# Tuning a nanobody against a DUF192 domain-containing protein

The target was a DUF192 domain-containing protein from a Myxococcales bacterium, possibly a single domain of it. The site combined a short stretch of strand with neighboring loops.

Target sequence: MKFPLSIPVTVGRWVLLLTLSLSACNGPGSPSKASPEPQGWITIAGQRVALEIARTPEEQSLGLGERDALAWNWGMLFLYDKPGFPRFWMKGMRFDIDIIWIRGDRIVDINQRVPHIPGQNGPVLAPRSLTDRVLEVPAGYAQSHGWRENQRVEIEILPNGS

Starting nanobody: QVQLVESGGGLVQPGGSLRLSCAASGFTISGSVMGWFRQDPGKEREFVAALLGINGIAAYADSVKGRFTISRDNAKNTLYLQMNNPKPEDTAVYYCARDTDGLSVVFLDDFAYWGQGTQVTVSS

A model of the two together, with the target as the first chain:
Amino acid sequence: MKFPLSIPVTVGRWVLLLTLSLSACNGPGSPSKASPEPQGWITIAGQRVALEIARTPEEQSLGLGERDALAWNWGMLFLYDKPGFPRFWMKGMRFDIDIIWIRGDRIVDINQRVPHIPGQNGPVLAPRSLTDRVLEVPAGYAQSHGWRENQRVEIEILPNGS
Amino acid sequence: QVQLVESGGGLVQPGGSLRLSCAASGFTISGSVMGWFRQDPGKEREFVAALLGINGIAAYADSVKGRFTISRDNAKNTLYLQMNNPKPEDTAVYYCARDTDGLSVVFLDDFAYWGQGTQVTVSS
């Protein structure tokens, strides 16, 4: 029986690692983008955070890149169809963040105060547990609200976030 | 050609320890997402642990956290699973697996290369 090893690479997910960032077209200190209407809400330990939703591969590749800042009670929620290991980097980022790794209704991991490094992608970040959603908030937000592994999360996706 | 060969399975008492090995050839494990999975007859394969690439971040299923440790020896191109304090529920065939290269997100069904498995039996 002869057959080559399969190469089951999903083109869209492959391209995410190799995409050119729009950040190459933006100079240092690009203007802050106005916050849109919330696409959802996440509540953790009674603290409510307004969400932008990153659902498509293109939205997830850009993330919060090219922005000058993220408002204190705002975050970006990355949605995945199934549990796995998202691998994040700070490409195109202009400010530091906290990364909250979520499975189902609980926090499973936290990276606090992830630094941006101008002109560099930084190290690859990944969760230590199966993850199906990722929340990015301003650096220090999780510590300031006492967020910890195993904390329950409640997520509401609004019609404009679907 | 990618090959994964598990070894080190056998009978173990509850509360004891056992170390599984996975000898890899045809690729370098340090740059790959590598995992351990397990399966009981008639059930779906279950995630146990993963090493998530060059920086060596380890991830675990909740059922094994604190008891199992995944590691590698890059010089021997070998992946390990140290199983401490095993329980009867850990009885299964254990498989070593490798992901598809170049993915920004590795889902459990993206593990494309598998060994033949090694049986672990934890006595009740």

All structures and binding effects here were computed, and none was measured experimentally. Numbering runs sequentially along each chain, without an antibody scheme.

Initially, the binder's CDR3 paired its backbone with target F85 and R87, while CDR2 and nearby framework met target F85 and the loop from V124 to L130. Each candidate was built on and compared with the reference, meaning the best design so far.

## 1. V106L/D109R

In CDR3, V106 formed a backbone hydrogen bond with target F85, and D109 a salt bridge with target K82. The candidate was predicted to bind far worse, and no reliable pose emerged. Arginine facing lysine may have been repulsive, but the leucine's effect could not be separated.

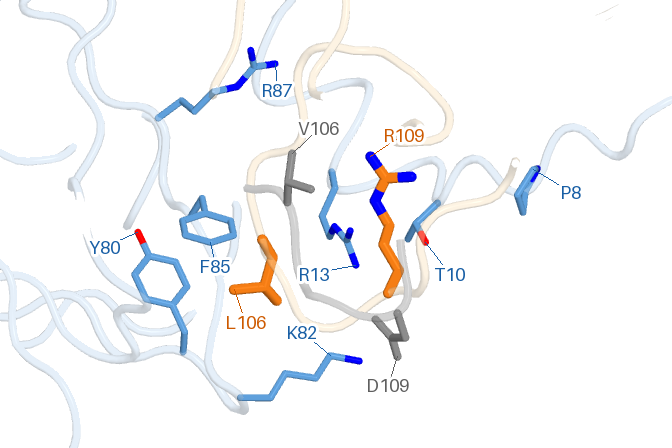
V106L/D109R overlaid on the earlier pose, with old side chains gray, new ones orange, and target residues, including K82 and F85, blue. The close-ups each come from a single predicted structure, whose polar contacts are dashed; the text goes by what most predictions agree on, which may be fewer bonds.

## 2. A59P/D110N

CDR2's A59 rested against target F85 and R128, while CDR3's D110 paired with target R13. These replacements were computed to be strongly unfavorable. P59 kept alanine's partners, but neutral N110 lost the salt bridge and the binder shifted. Either the missing charge or proline's backbone constraint could have contributed.

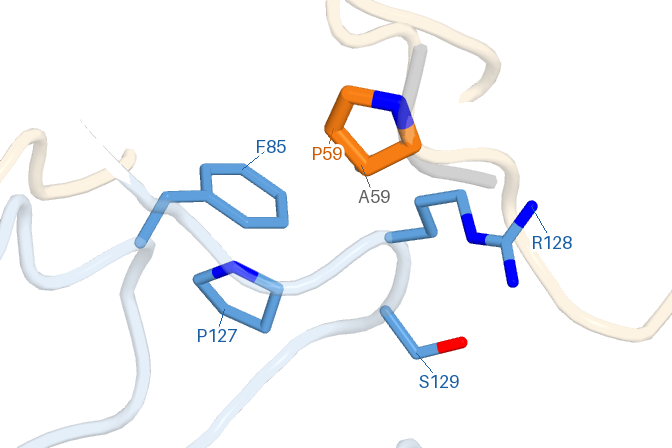
A59P beside target F85 and R128.

## 3. D101G/V105T

Within CDR3, D101 grazed target V9, and V105 sat against target Y80 and P86. Predicted binding was much worse. T105 retained only target P86, the pose moved, and binder D110 lost its salt bridge. A hydroxyl may have suited this nonpolar patch poorly, and glycine may have loosened the loop.

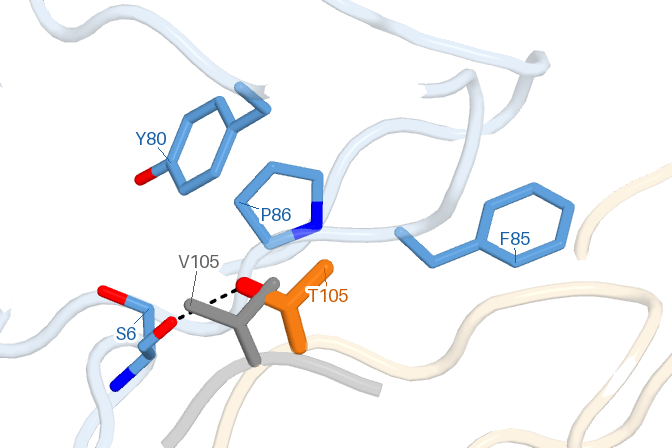
V105T near target Y80 and P86.

## 4. A58W/D101M/D110Q

A58 in CDR2 lightly touched target R128. In CDR3, D101 brushed target V9 and D110 bridged to target R13. The combination was computed to be highly unfavorable, without a dependable pose. Tryptophan's bulk or the removal of negative charge might have been responsible.

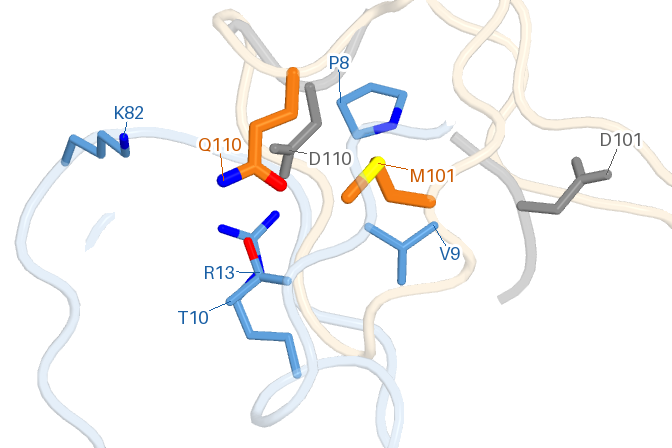
D101M/D110Q overlaid on the earlier pose near target V9 and R13.

## 5. N55Y/V106P

CDR2's N55 hydrogen-bonded to the backbone of target V124, and CDR3's V106 to that of target F85. This candidate was predicted to bind far worse and could not be placed confidently. Proline lacks a backbone NH and may have disrupted strand pairing, though the tyrosine could also have mattered.

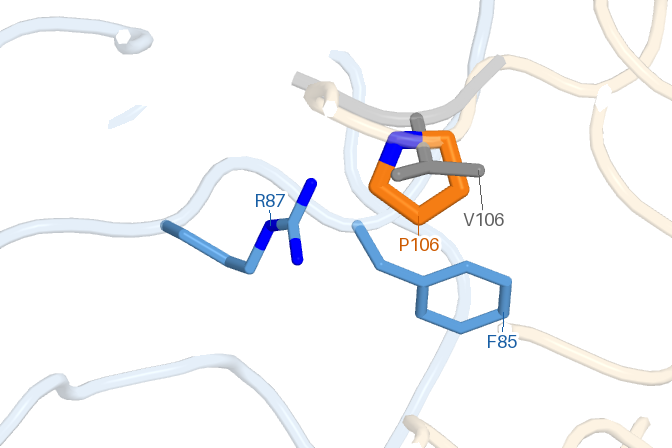
V106P beside target F85 and R87.

## 6. I54S/F107Y

I54 in CDR2 had no persistent target contact, while F107 in CDR3 lay against target R13, Y80 and K82. The pair was predicted to bind better and became the reference.

Y107 now covered target K82, P83 and G84, and binder V106 gained packing against target F85 and R87. A more polar ring may have suited that turn, although S54 could have helped indirectly. Binder D110 lost its bridge to target R13, suggesting that bridge was dispensable.

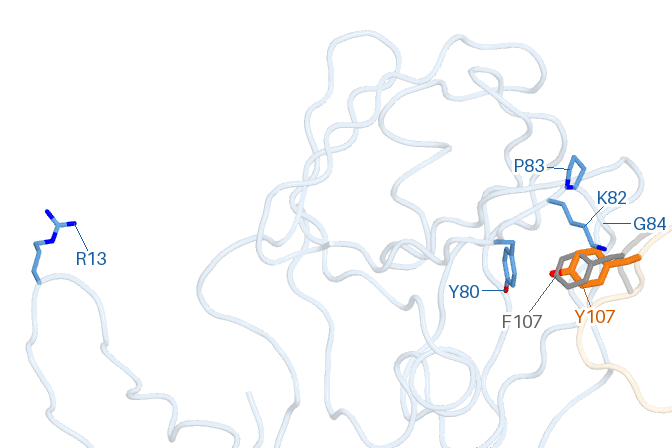
F107Y among target R13, Y80, K82, P83 and G84.

## 7. A59L/S104P

CDR2's A59 contacted target F85 and R128, and CDR3's S104 paired backbones with target R87. The replacements were computed to be unfavorable. Both positions kept those contacts, but framework F47, Y60 and K65 lost theirs with target F85, R128 and S129, respectively. The larger leucine may have wedged the framework away.

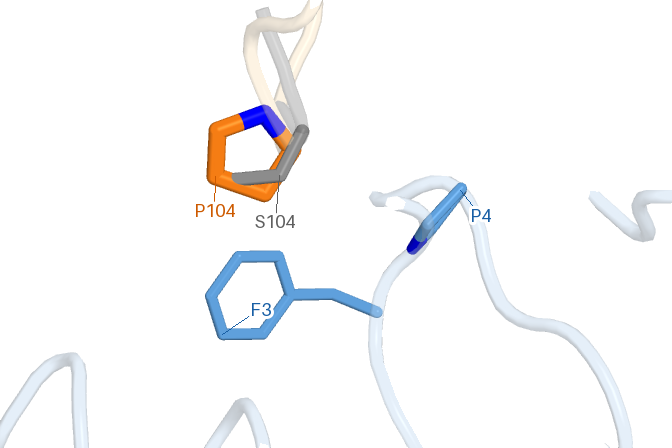
S104P near target F3 and P4.

## 8. G53S/S104E

G53 in CDR2 lacked a steady partner, while S104 in CDR3 held its backbone bond to target R87. Binding was predicted to be better, and both replacements were carried forward.

S53 reached target V124, although binder N55 lost its hydrogen bond there. E104 preserved the backbone pairing and touched target F3. The added packing may have helped, but neither replacement was tested alone.

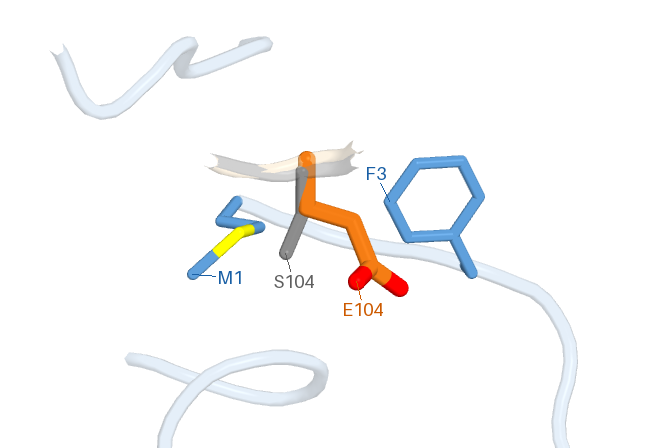
S104E near target M1 and F3.

## 9. E104Y/V105E

In CDR3, E104 touched target F3 and bonded to target R87, while V105 covered target Y80 and P86. This pair was computed to be strongly unfavorable.

Y104 kept a bond to target R87 and met target P8 and R13. E105 retained valine's partners and added a salt bridge to target R13. Stripping water from a charge beside nonpolar rings may have cost more than that bridge returned.

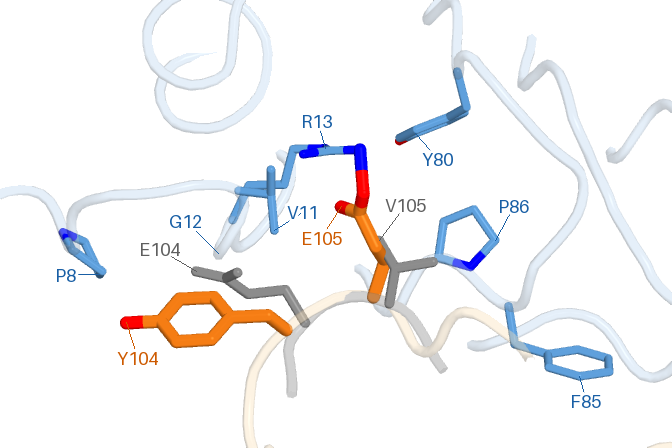
E104Y/V105E with target P8, R13, Y80 and P86.

## 10. I57R/E104P/Y107F

CDR2's I57 leaned on target L125 and A126. In CDR3, E104 met target F3 and R87, and Y107 covered target K82 through G84. The candidate was predicted to bind much worse.

In a shifted pose, R57 added a hydrogen bond to target V124, and P104 kept the backbone pairing while touching target V15. F107 exchanged target P83 and G84 for R13. Leaving that turn was one plausible cost.

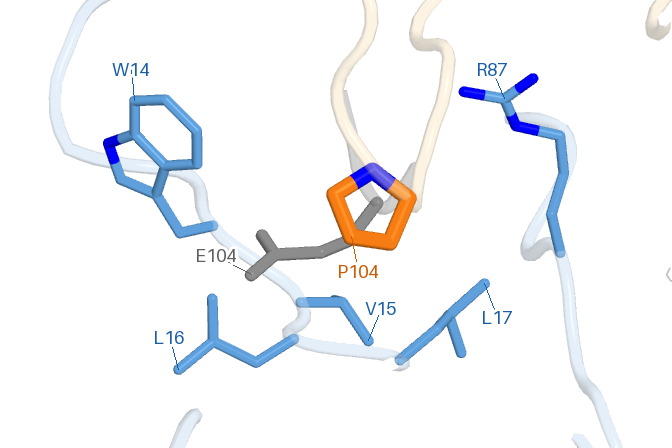
E104P near target V15 and R87, with the old binder overlaid on the new pose.

## 11. V105Y/L108V

CDR3's V105 nestled against target Y80 and P86, and its L108 against target L130. Predicted binding was worse. V108 kept its partner and added target F85, but Y105 lost target P86, and binder Y107 left target P83 and G84. The large ring at binder position 105 may have disturbed the loop's fit.

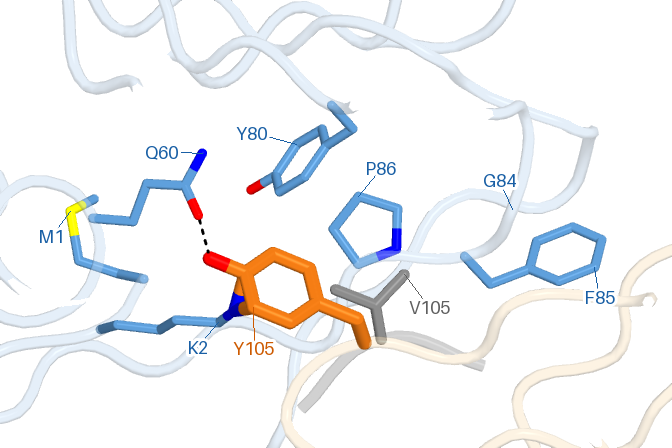
V105Y beside target Y80, F85 and P86.

## 12. I57K/E104L/Y107F

I57 supplied CDR2 packing against target L125 and A126. CDR3's E104 engaged target F3 and R87, and Y107 lay along target K82 through G84. The set was computed to be highly unfavorable. With no trustworthy pose, contacts could not explain the result.

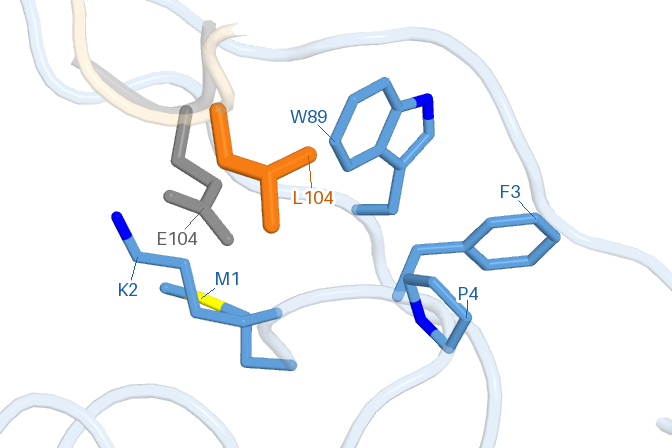
E104L near target F3, P4 and W89.

## 13. E104D/V106E

Both CDR3 residues paired with the target backbone. E104 also touched target F3, and V106 packed against target F85 and R87. The candidate was predicted to bind far worse, and its placement was uncertain. Exchanging strand-favoring valine for a charged residue may have weakened the pairing.

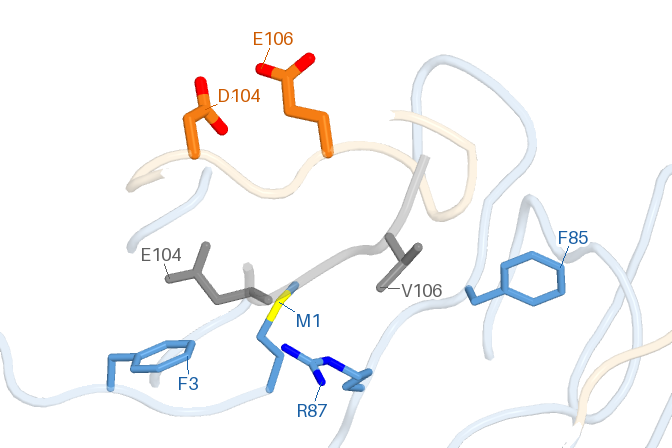
E104D/V106E overlaid on the earlier pose near target F3, F85 and R87.

## 14. D99T/D101E/A112P

None of these CDR3 residues consistently touched the target in the reference. Together, the replacements were computed to be favorable and were kept.

The new residues made no steady contacts either, and binder V106 lost its packing while retaining its backbone bond. Contacts therefore did not explain the gain, which might have reflected altered loop shape or stiffness.

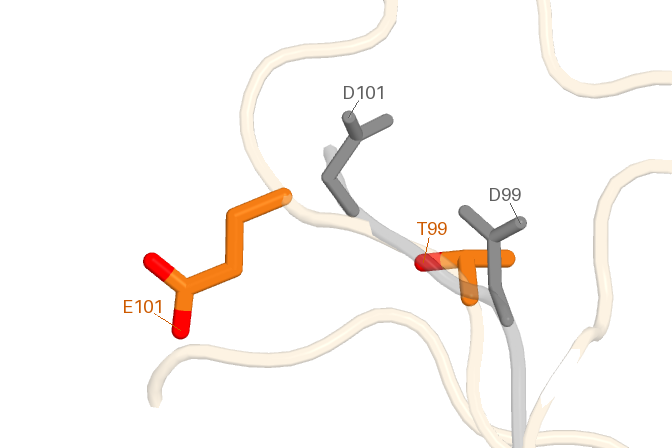
D99T/D101E, with no target residue close enough to draw.

## 15. S53I/N55K/E104D

In CDR2, S53 contacted target V124, and N55 skimmed target P123 and V124. CDR3's E104 by now held only its backbone bond to target R87. Binding was predicted to be much worse.

K55 packed against target V124 and D104 kept the bond, but I53 had no stable contact. Despite new packing elsewhere, binder L52 lost target F85, R87 and A126, suggesting that CDR2 had been unseated.

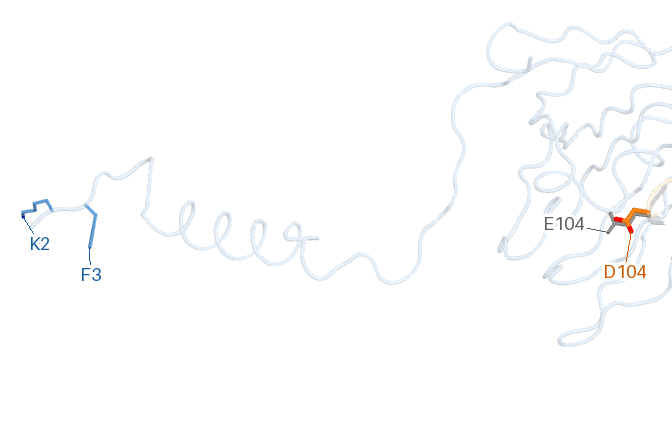
E104D near target K2 and F3.

## The resulting design

Candidate 14 was the overall best, carrying G53S/I54S/D99T/D101E/S104E/F107Y/A112P. It was predicted to bind far better than the start, with a confidently modeled interface.

Final sequence: QVQLVESGGGLVQPGGSLRLSCAASGFTISGSVMGWFRQDPGKEREFVAALLSSNGIAAYADSVKGRFTISRDNAKNTLYLQMNNPKPEDTAVYYCARTTEGLEVVYLDDFPYWGQGTQVTVSS

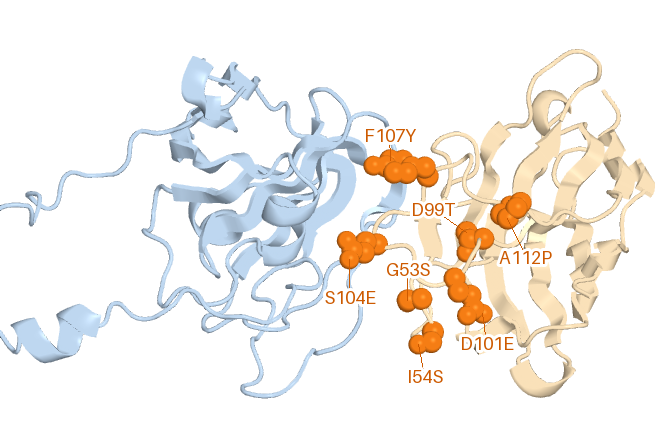
The final complex, with the target pale blue, the binder pale orange, and side chains differing from the start as orange spheres.

## What this target wants from a binder

The predictions favored backbone pairing of binder positions 104 and 106 with target R87 and F85, using glutamate at 104 and compact valines at 105 and 106. Alongside, binder Y107 covered target K82 through G84, L108 met target L130, and acidic D109 paired with target K82.

In CDR2, they favored hydrophobic L52 and I57 against the target loop around A126, with small residues at binder positions 53 and 59. The framework contributed too: F47 packed against target F85, Y60 paired backbones with target R128, and K65 engaged target S129 and E149.

The models argued against polar or bulky residues at binder position 105, replacing V106, reversing the charge at 109, basic residues at 57, and large ones at 53 or 59. Because replacements always came in groups, each single-position preference remained an inference.